# Shaping a nanobody against a phosphopantetheine attachment site

The target was a phosphopantetheine attachment site from Eubacteriales.

Target sequence: MEKQSIIDILTDVKDGIDYENEKNLIDDELLDSFDVVAIVGELDETFDIEITMDDMIPENFNSVDAICALVQKLQEA

Starting nanobody, numbered sequentially along the chain: QGQLVESGGGLVQPGGSLRLSCADAGSSRLIIFMGWYRQAPGKERELVARILVFDVLEYADFVKGRFTISRDNAKSTLYLQMNSLKPEDTAMYYCAKSVRPGRGVSEEYWGQGTRVTVSA

Folding the sequences together gives this model.
Amino acid sequence: MEKQSIIDILTDVKDGIDYENEKNLIDDELLDSFDVVAIVGELDETFDIEITMDDMIPENFNSVDAICALVQKLQEA
Amino acid sequence: QGQLVESGGGLVQPGGSLRLSCADAGSSRLIIFMGWYRQAPGKERELVARILVFDVLEYADFVKGRFTISRDNAKSTLYLQMNSLKPEDTAMYYCAKSVRPGRGVSEEYWGQGTRVTVSA
């Protein structure tokens, strides 16, 4: 159920995006820098993780699946 | 806490160059942006250049390609390469960062500044 929780977080920050199918959230500028920082804050709180500057690359944020993988990786750390 | 220390200011002739450095001795979980601001006597502080997440760069219009902002993450140091300096660039230059410490509240940290004087 982590994927739906992540979609809910994304939608709360910026709705109107087909998060299930979008693969270029950052590369197509669908989310701007301030959107992503807000999302990171909610991810950190919700999943009790610490996203750092090293994690802030487009490959980690271009899709819901990439964000899920990042969250899972940080939870296992 | 973020602690920022600027260096590299000085007196230079018009047309000259300076490279400003800003050492970030503090720890921060996420930097929203980090950048350079300046304040001339009797004027308001103004943005010169900043780096946002995903390395998005923003420059003030007056920079006109003369300055280049960069960051060395291994050294936790921000740079401003200033070329073709003009007397109008005379100001105190400040390094600043805006951070998100993970509790939803952004915080701003400022250095004490380094003086740049451009005069004949």

All structures and binding outcomes here were predicted by computation, and none was measured.

## CDR3 and the acidic patch

The first mutant carried R103T in CDR3, where the binder's Arg103 only grazed target Glu45. With this mutation, predicted binding stayed put. Thr103 brushed target Glu42 instead, suggesting that neither side chain contributed much in this setting. The starting design was kept.

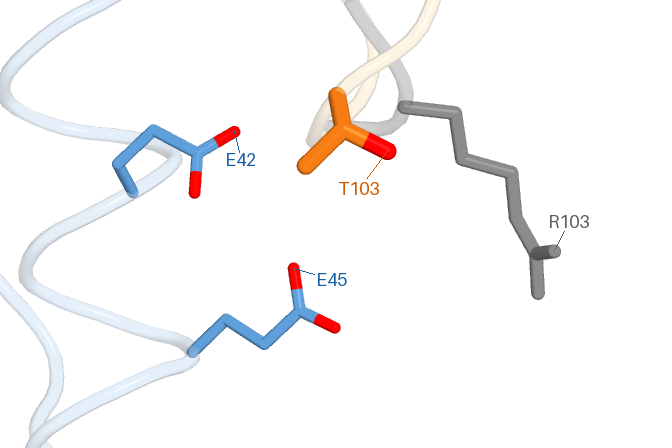
R103T near target Glu42 and Glu45, with the old side chain gray, the new one orange and target residues blue. Throughout, dashed lines are the polar contacts of just the one model drawn; some don't hold up in repeat predictions, and the text doesn't count them.

S98L, P101V and G104F together replaced CDR3 residues that had no steady hold on the target. Predicted binding rose sharply, and this became the best design so far. Phe104 lay against target Gly41, Glu42 and Glu45, while Leu98 and Val101 made no lasting contact. The binder's Arg103 gained a hydrogen bond to the backbone of target Asp44 and a salt bridge to Asp48. Glycine leaves room on a helix surface that may have suited the ring, but no single mutation could be credited.

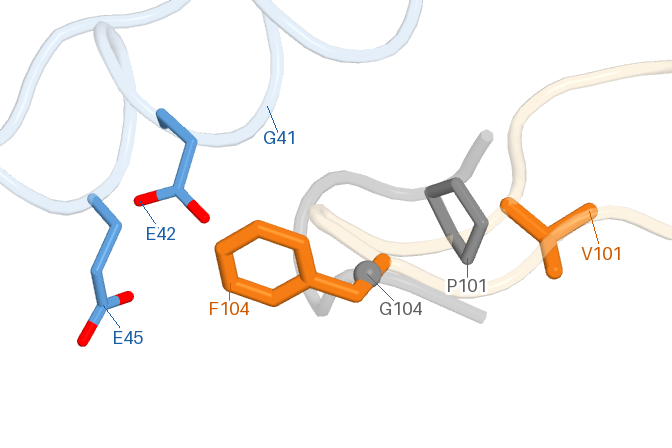
G104F and P101V, with target Gly41, Glu42 and Glu45.

## The hydrophobic face and its borders

The next mutant combined I32L in CDR1, V53K in CDR2 and F104R. Ile32 had touched target Phe34 and Val37, Val53 had met target Ser33 and Met56, and Phe104 had covered the helix around target Gly41. The computed verdict was strongly unfavorable. No reliable pose emerged, so contacts could not explain it, though placing charges at two packing sites was a plausible cause.

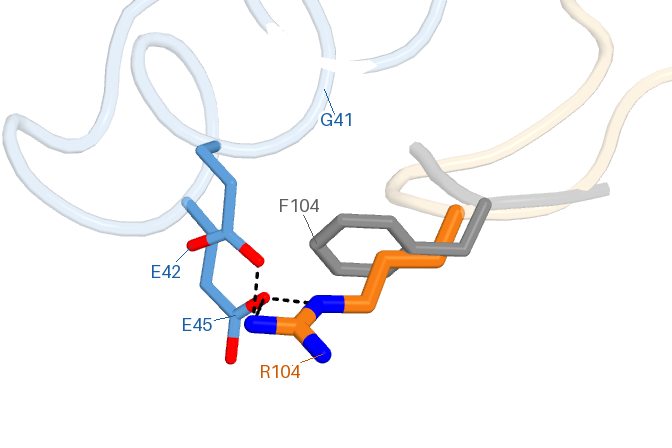
F104R, with target Gly41, Glu42 and Glu45.

V53Y, F54E and R103Q came next. Val53 had sat against target Ser33 and Met56, and Phe54 against target Ile26, Val36, Met56, Ile57, Pro58 and Phe61. Arg103 had paired with target Glu45 and Asp48. Against the best design so far, this mutant lost heavily on predicted affinity. Its pose was also uncertain. Glutamate probably suited the nonpolar patch poorly, because burying a charge strips away its water, but its effect was not isolated.

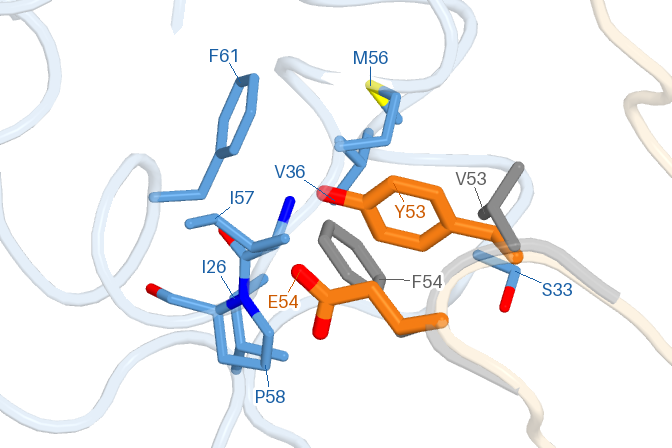
F54E and V53Y laid onto the earlier pose, with target residues including Ser33, Met56 and Phe61.

L30V shortened a CDR1 residue resting on target Met53 and Met56. Modelled binding held steady, and leucine was retained. Val30 kept both methionines and added target Thr52, while the binder's Ser28 formed a backbone hydrogen bond with target Met53. These extra contacts brought no evident benefit.

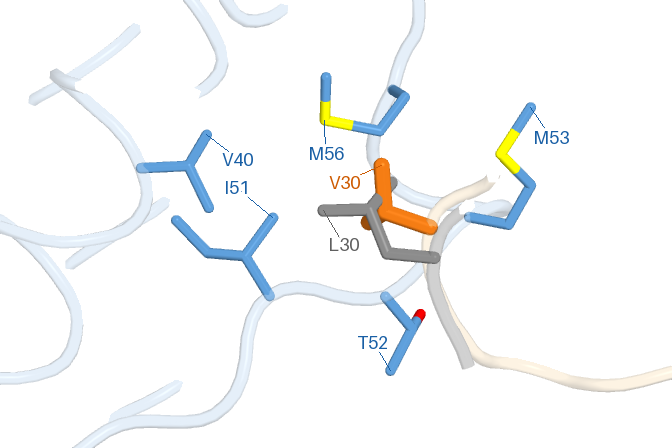
L30V, with target residues including Thr52, Met53 and Met56.

V53L lengthened the CDR2 residue that touched target Ser33 and Met56 and hydrogen-bonded to that serine through its backbone. Predicted binding rose, making this the best design so far. Leu53 preserved those contacts and also reached target Val36. Its extra carbon probably filled nonpolar space that valine had left open.

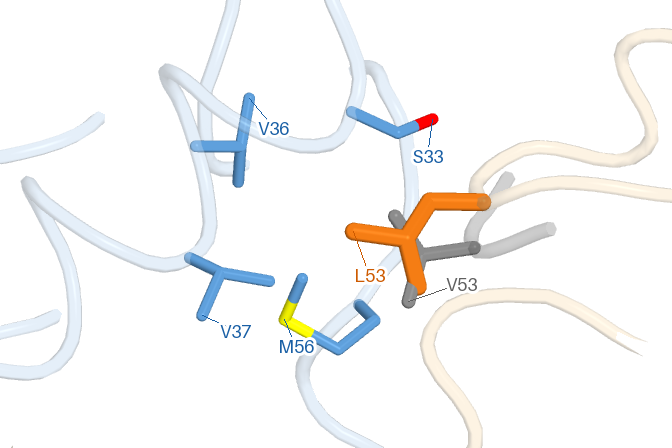
V53L, with target Ser33, Val36, Val37 and Met56.

R29L removed a positive charge from CDR1, where Arg29 only skimmed target Met53. The predicted verdict was neutral, and arginine stayed. Leu29 made the same glancing contact, so its hydrophobic surface probably found little to cover.

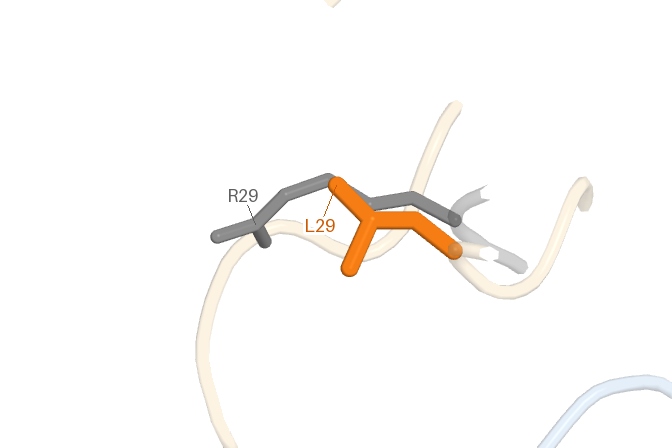
R29L, with no target residue near enough to be drawn.

## Around target Ser33 and Phe34

F33I replaced the binder's Phe33, a CDR1 ring that leaned on target Phe34. The mutant lost to the best design so far on predicted affinity. Ile33 still touched that ring, but the binder's Leu52 no longer did. A branched side chain may have fitted this cluster less well than a flat aromatic one.

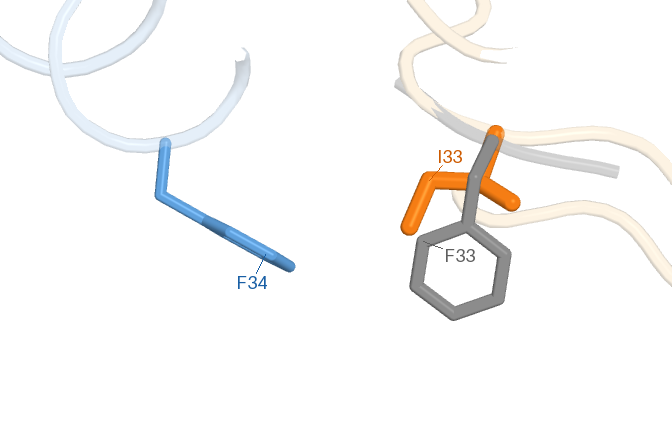
F33I beside target Phe34.

R50F changed the binder's Arg50 in CDR2, which lay just within reach of target Phe34. Modelled binding went down steeply. Phe50 found no steady partner, and the binder's Leu52 again parted from target Phe34. So small a contact change hardly explained the size of the loss; arginine may have helped support the neighboring loops.

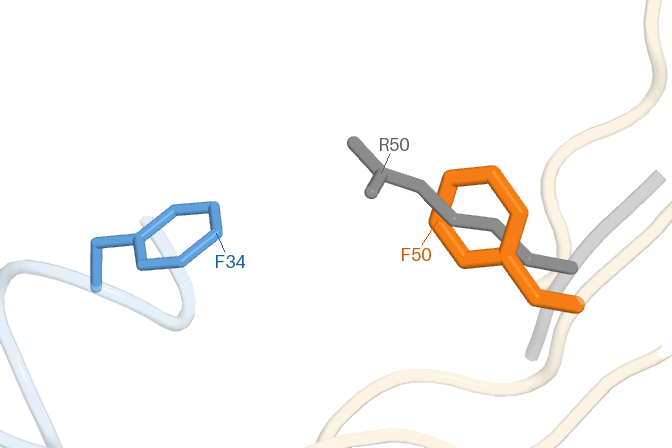
R50F beside target Phe34.

L53N put a polar amide where the binder's Leu53 met target Ser33, Val36 and Met56. Predicted binding dropped sharply. Asn53 added a hydrogen bond to target Ser33 but lost Val36. The pose shifted, and the binder's Arg29 replaced its Arg100 in a salt bridge to target Asp44. The new polar contacts apparently could not repay the lost hydrophobic fit.

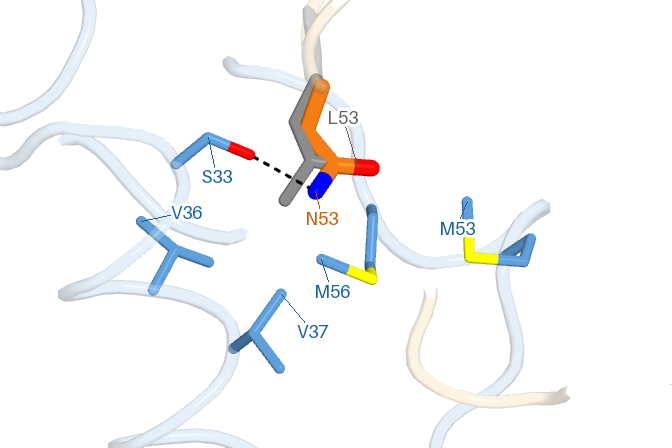
L53N, with target residues including Ser33, Val36 and Met56.

## CDR1 beside target Met53

S28D introduced a negative charge at the binder's Ser28, which only brushed target Met53. The computed verdict was neutral, and serine was kept. Asp28 was just as peripheral, probably leaving its charge in solvent.

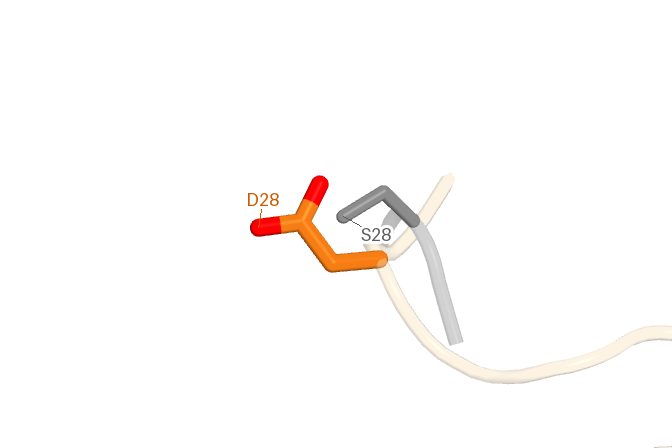
S28D, with no target residue near enough to be drawn.

L30F enlarged the binder residue lying on target Met53 and Met56. This mutant won on predicted affinity and became the best design so far. Phe30 held both methionines and added target Thr52. Valine had reached the same residues without a gain, so the benefit probably came from how fully the broad ring covered them. Flexible methionine side chains often settle well against aromatic faces.

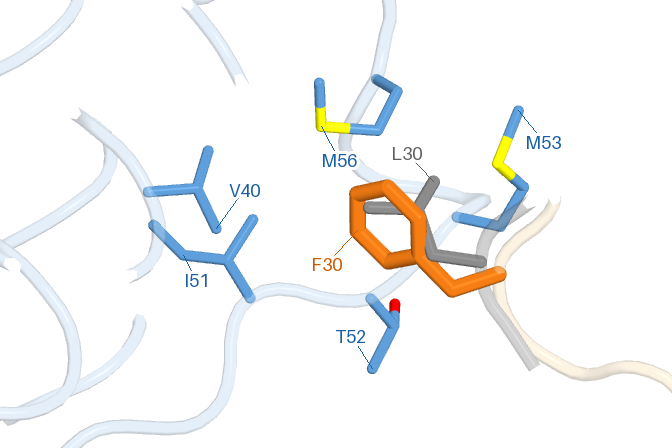
L30F, with target residues including Thr52, Met53 and Met56.

## The CDR2 tip and its neighbors

F54L removed the binder ring nestled among target Ile26, Val36, Met56, Ile57, Pro58 and Phe61. With leucine there, predicted binding went down. Leu54 missed target Val36 and Phe61, and the adjacent Leu53 lost its packing against target Ser33 and Val36. Leucine seemed too small to span this patch.

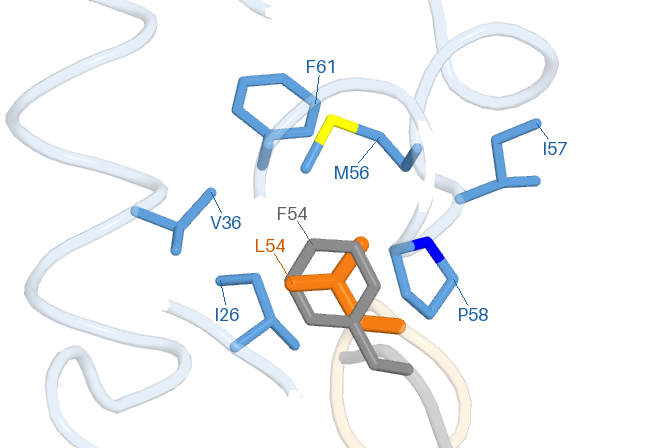
F54L, with target residues including Ile26, Val36 and Phe61.

L53Y placed a ring where the binder's Leu53 now touched target Ser33, Val36, Met53 and Met56. Computed binding fell steeply. Tyr53 hydrogen-bonded to the backbone of target Ser33 and Val37 and kept much of the packing, but lost target Met53 and its own backbone bond to Ser33. It was probably too bulky to sit as leucine had.

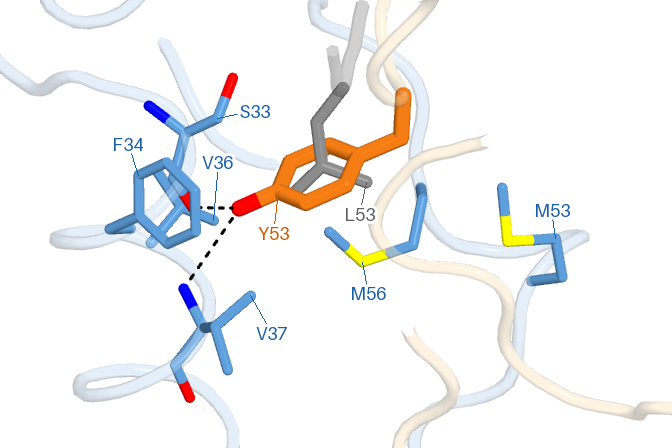
L53Y, with target residues including Ser33, Val37 and Met53.

F30L, F54Y and F104T altered a ring in each binder loop. These had covered, respectively, the target's Thr52, Met53 and Met56, its patch around Phe61, and its helix at Gly41. The predicted verdict was strongly unfavorable. Leu30 met target Val37, Val40 and Met56, Tyr54 kept only target Ile26, Ile57 and Pro58, and Thr104 had no stable contact. Poorer packing was the likely cause, though the blame could not be divided.

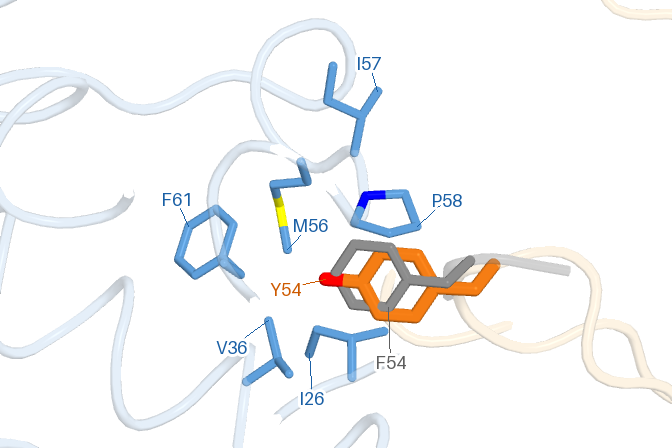
F54Y, with target residues including Ile26, Ile57 and Pro58.

L53S shrank the binder side chain that spanned target Ser33, Val36, Met53 and Met56. Against the best design so far, it lost on modelled affinity. Ser53 retained the backbone hydrogen bond but touched only target Ser33. The loss was milder than with asparagine or tyrosine, perhaps because serine gave up packing without forcing a new arrangement.

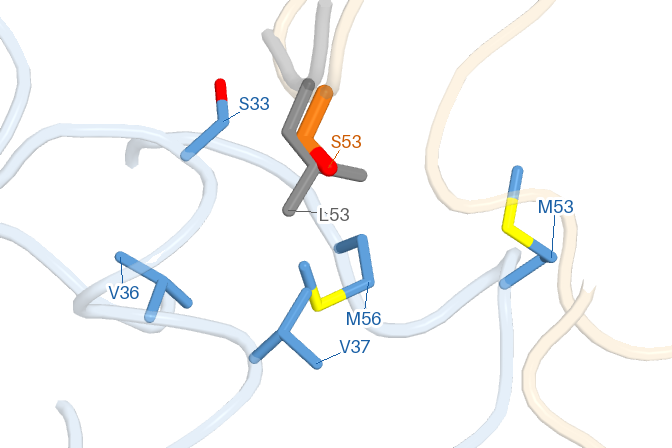
L53S, with target residues including Ser33, Val36 and Met56.

F30T, L53R and R103Q changed two binder residues that shared target Met53 and Met56, along with the arginine paired with target Glu45 and Asp48. Predicted binding went far down. In a shifted pose, Arg53 still reached both methionines, but Thr30 merely grazed target Val37, as Gln103 did Glu42. Lost packing, lost salt bridges and a charge on a nonpolar surface could each have contributed.

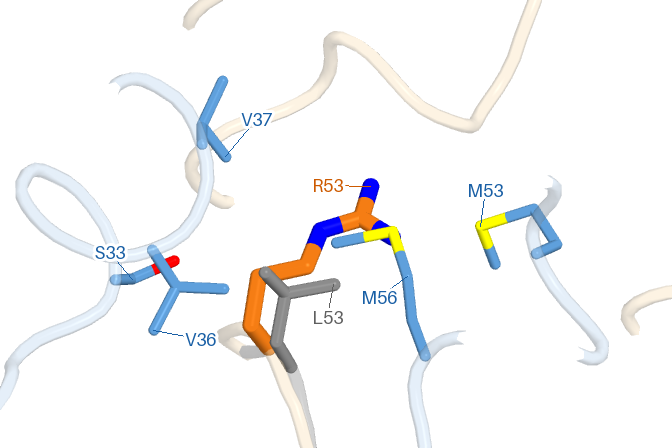
L53R, with target residues including Val37, Met53 and Met56.

## Arginines at the rim

R50F was tried again in the best design so far, where the binder's Arg50 now rested against target Phe34. Predicted binding dropped. Phe50 again made no steady contact, and the binder's Leu52 lost its hold on that ring. Arginine's long, flexible chain may have fitted where a rigid ring could not.

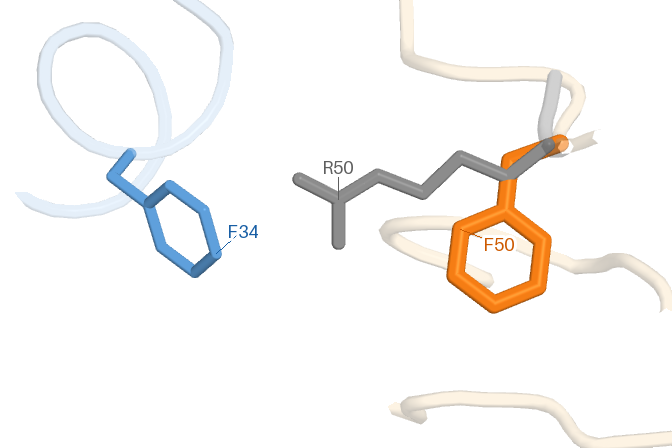
R50F in the Phe30 design, beside target Phe34.

R29L was also repeated, now that the binder's Arg29 formed a salt bridge with target Glu50. The computed verdict was neutral, and arginine remained. Leu29 gave up the bridge and only skimmed target Met53. The ion pair was probably exposed to water and worth little.

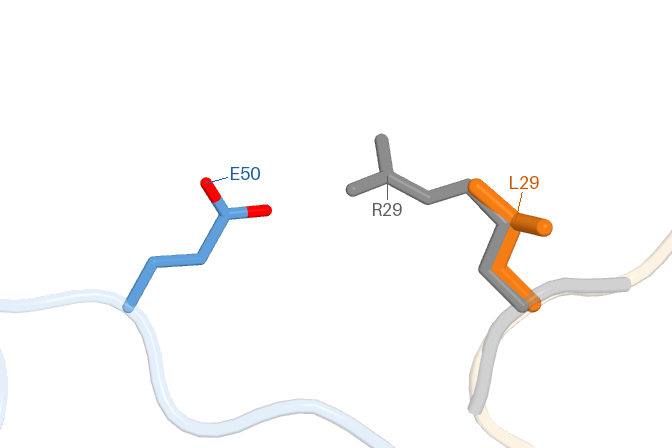
R29L beside target Glu50.

## The whole interface

The best design overall carried L30F, V53L, S98L, P101V and G104F. Its predicted binding was far better than that of the starting nanobody, and its interface was modelled with confidence.

Final sequence: QGQLVESGGGLVQPGGSLRLSCADAGSSRFIIFMGWYRQAPGKERELVARILLFDVLEYADFVKGRFTISRDNAKSTLYLQMNSLKPEDTAMYYCAKLVRVGRFVSEEYWGQGTRVTVSA

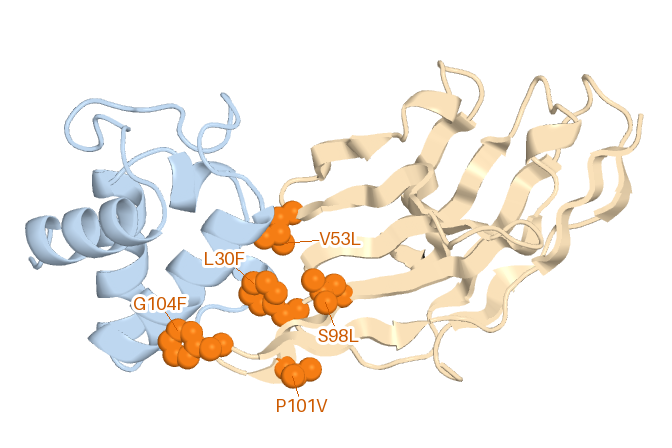
The final complex, with the target pale blue, the binder pale orange and the side chains that differ from the start as orange spheres.

The predictions favored a hydrophobic core built from binder positions 30, 53 and 54. Phenylalanine did best at 30, over target Met53 and Met56, and at 54, across the patch that included target Ile26, Val36 and Phe61. Position 53 called for a medium aliphatic side chain, with leucine reaching target Val36 while keeping the backbone bond to Ser33.

Around that core, the models favored keeping the binder's Phe33 and Arg50 beside target Phe34. In CDR3 they favored Leu98, Val101 and Phe104 as a set, with the ring over target Gly41 and the binder's Arg100 and Arg103 facing target Asp44, Glu45 and Asp48. The mutations tried at binder positions 28 and 29 made little difference.

The predictions argued against polar or oversized residues at binder position 53, a smaller side chain at 33 or 54, phenylalanine at 50, and combinations that put charges on the target's hydrophobic face.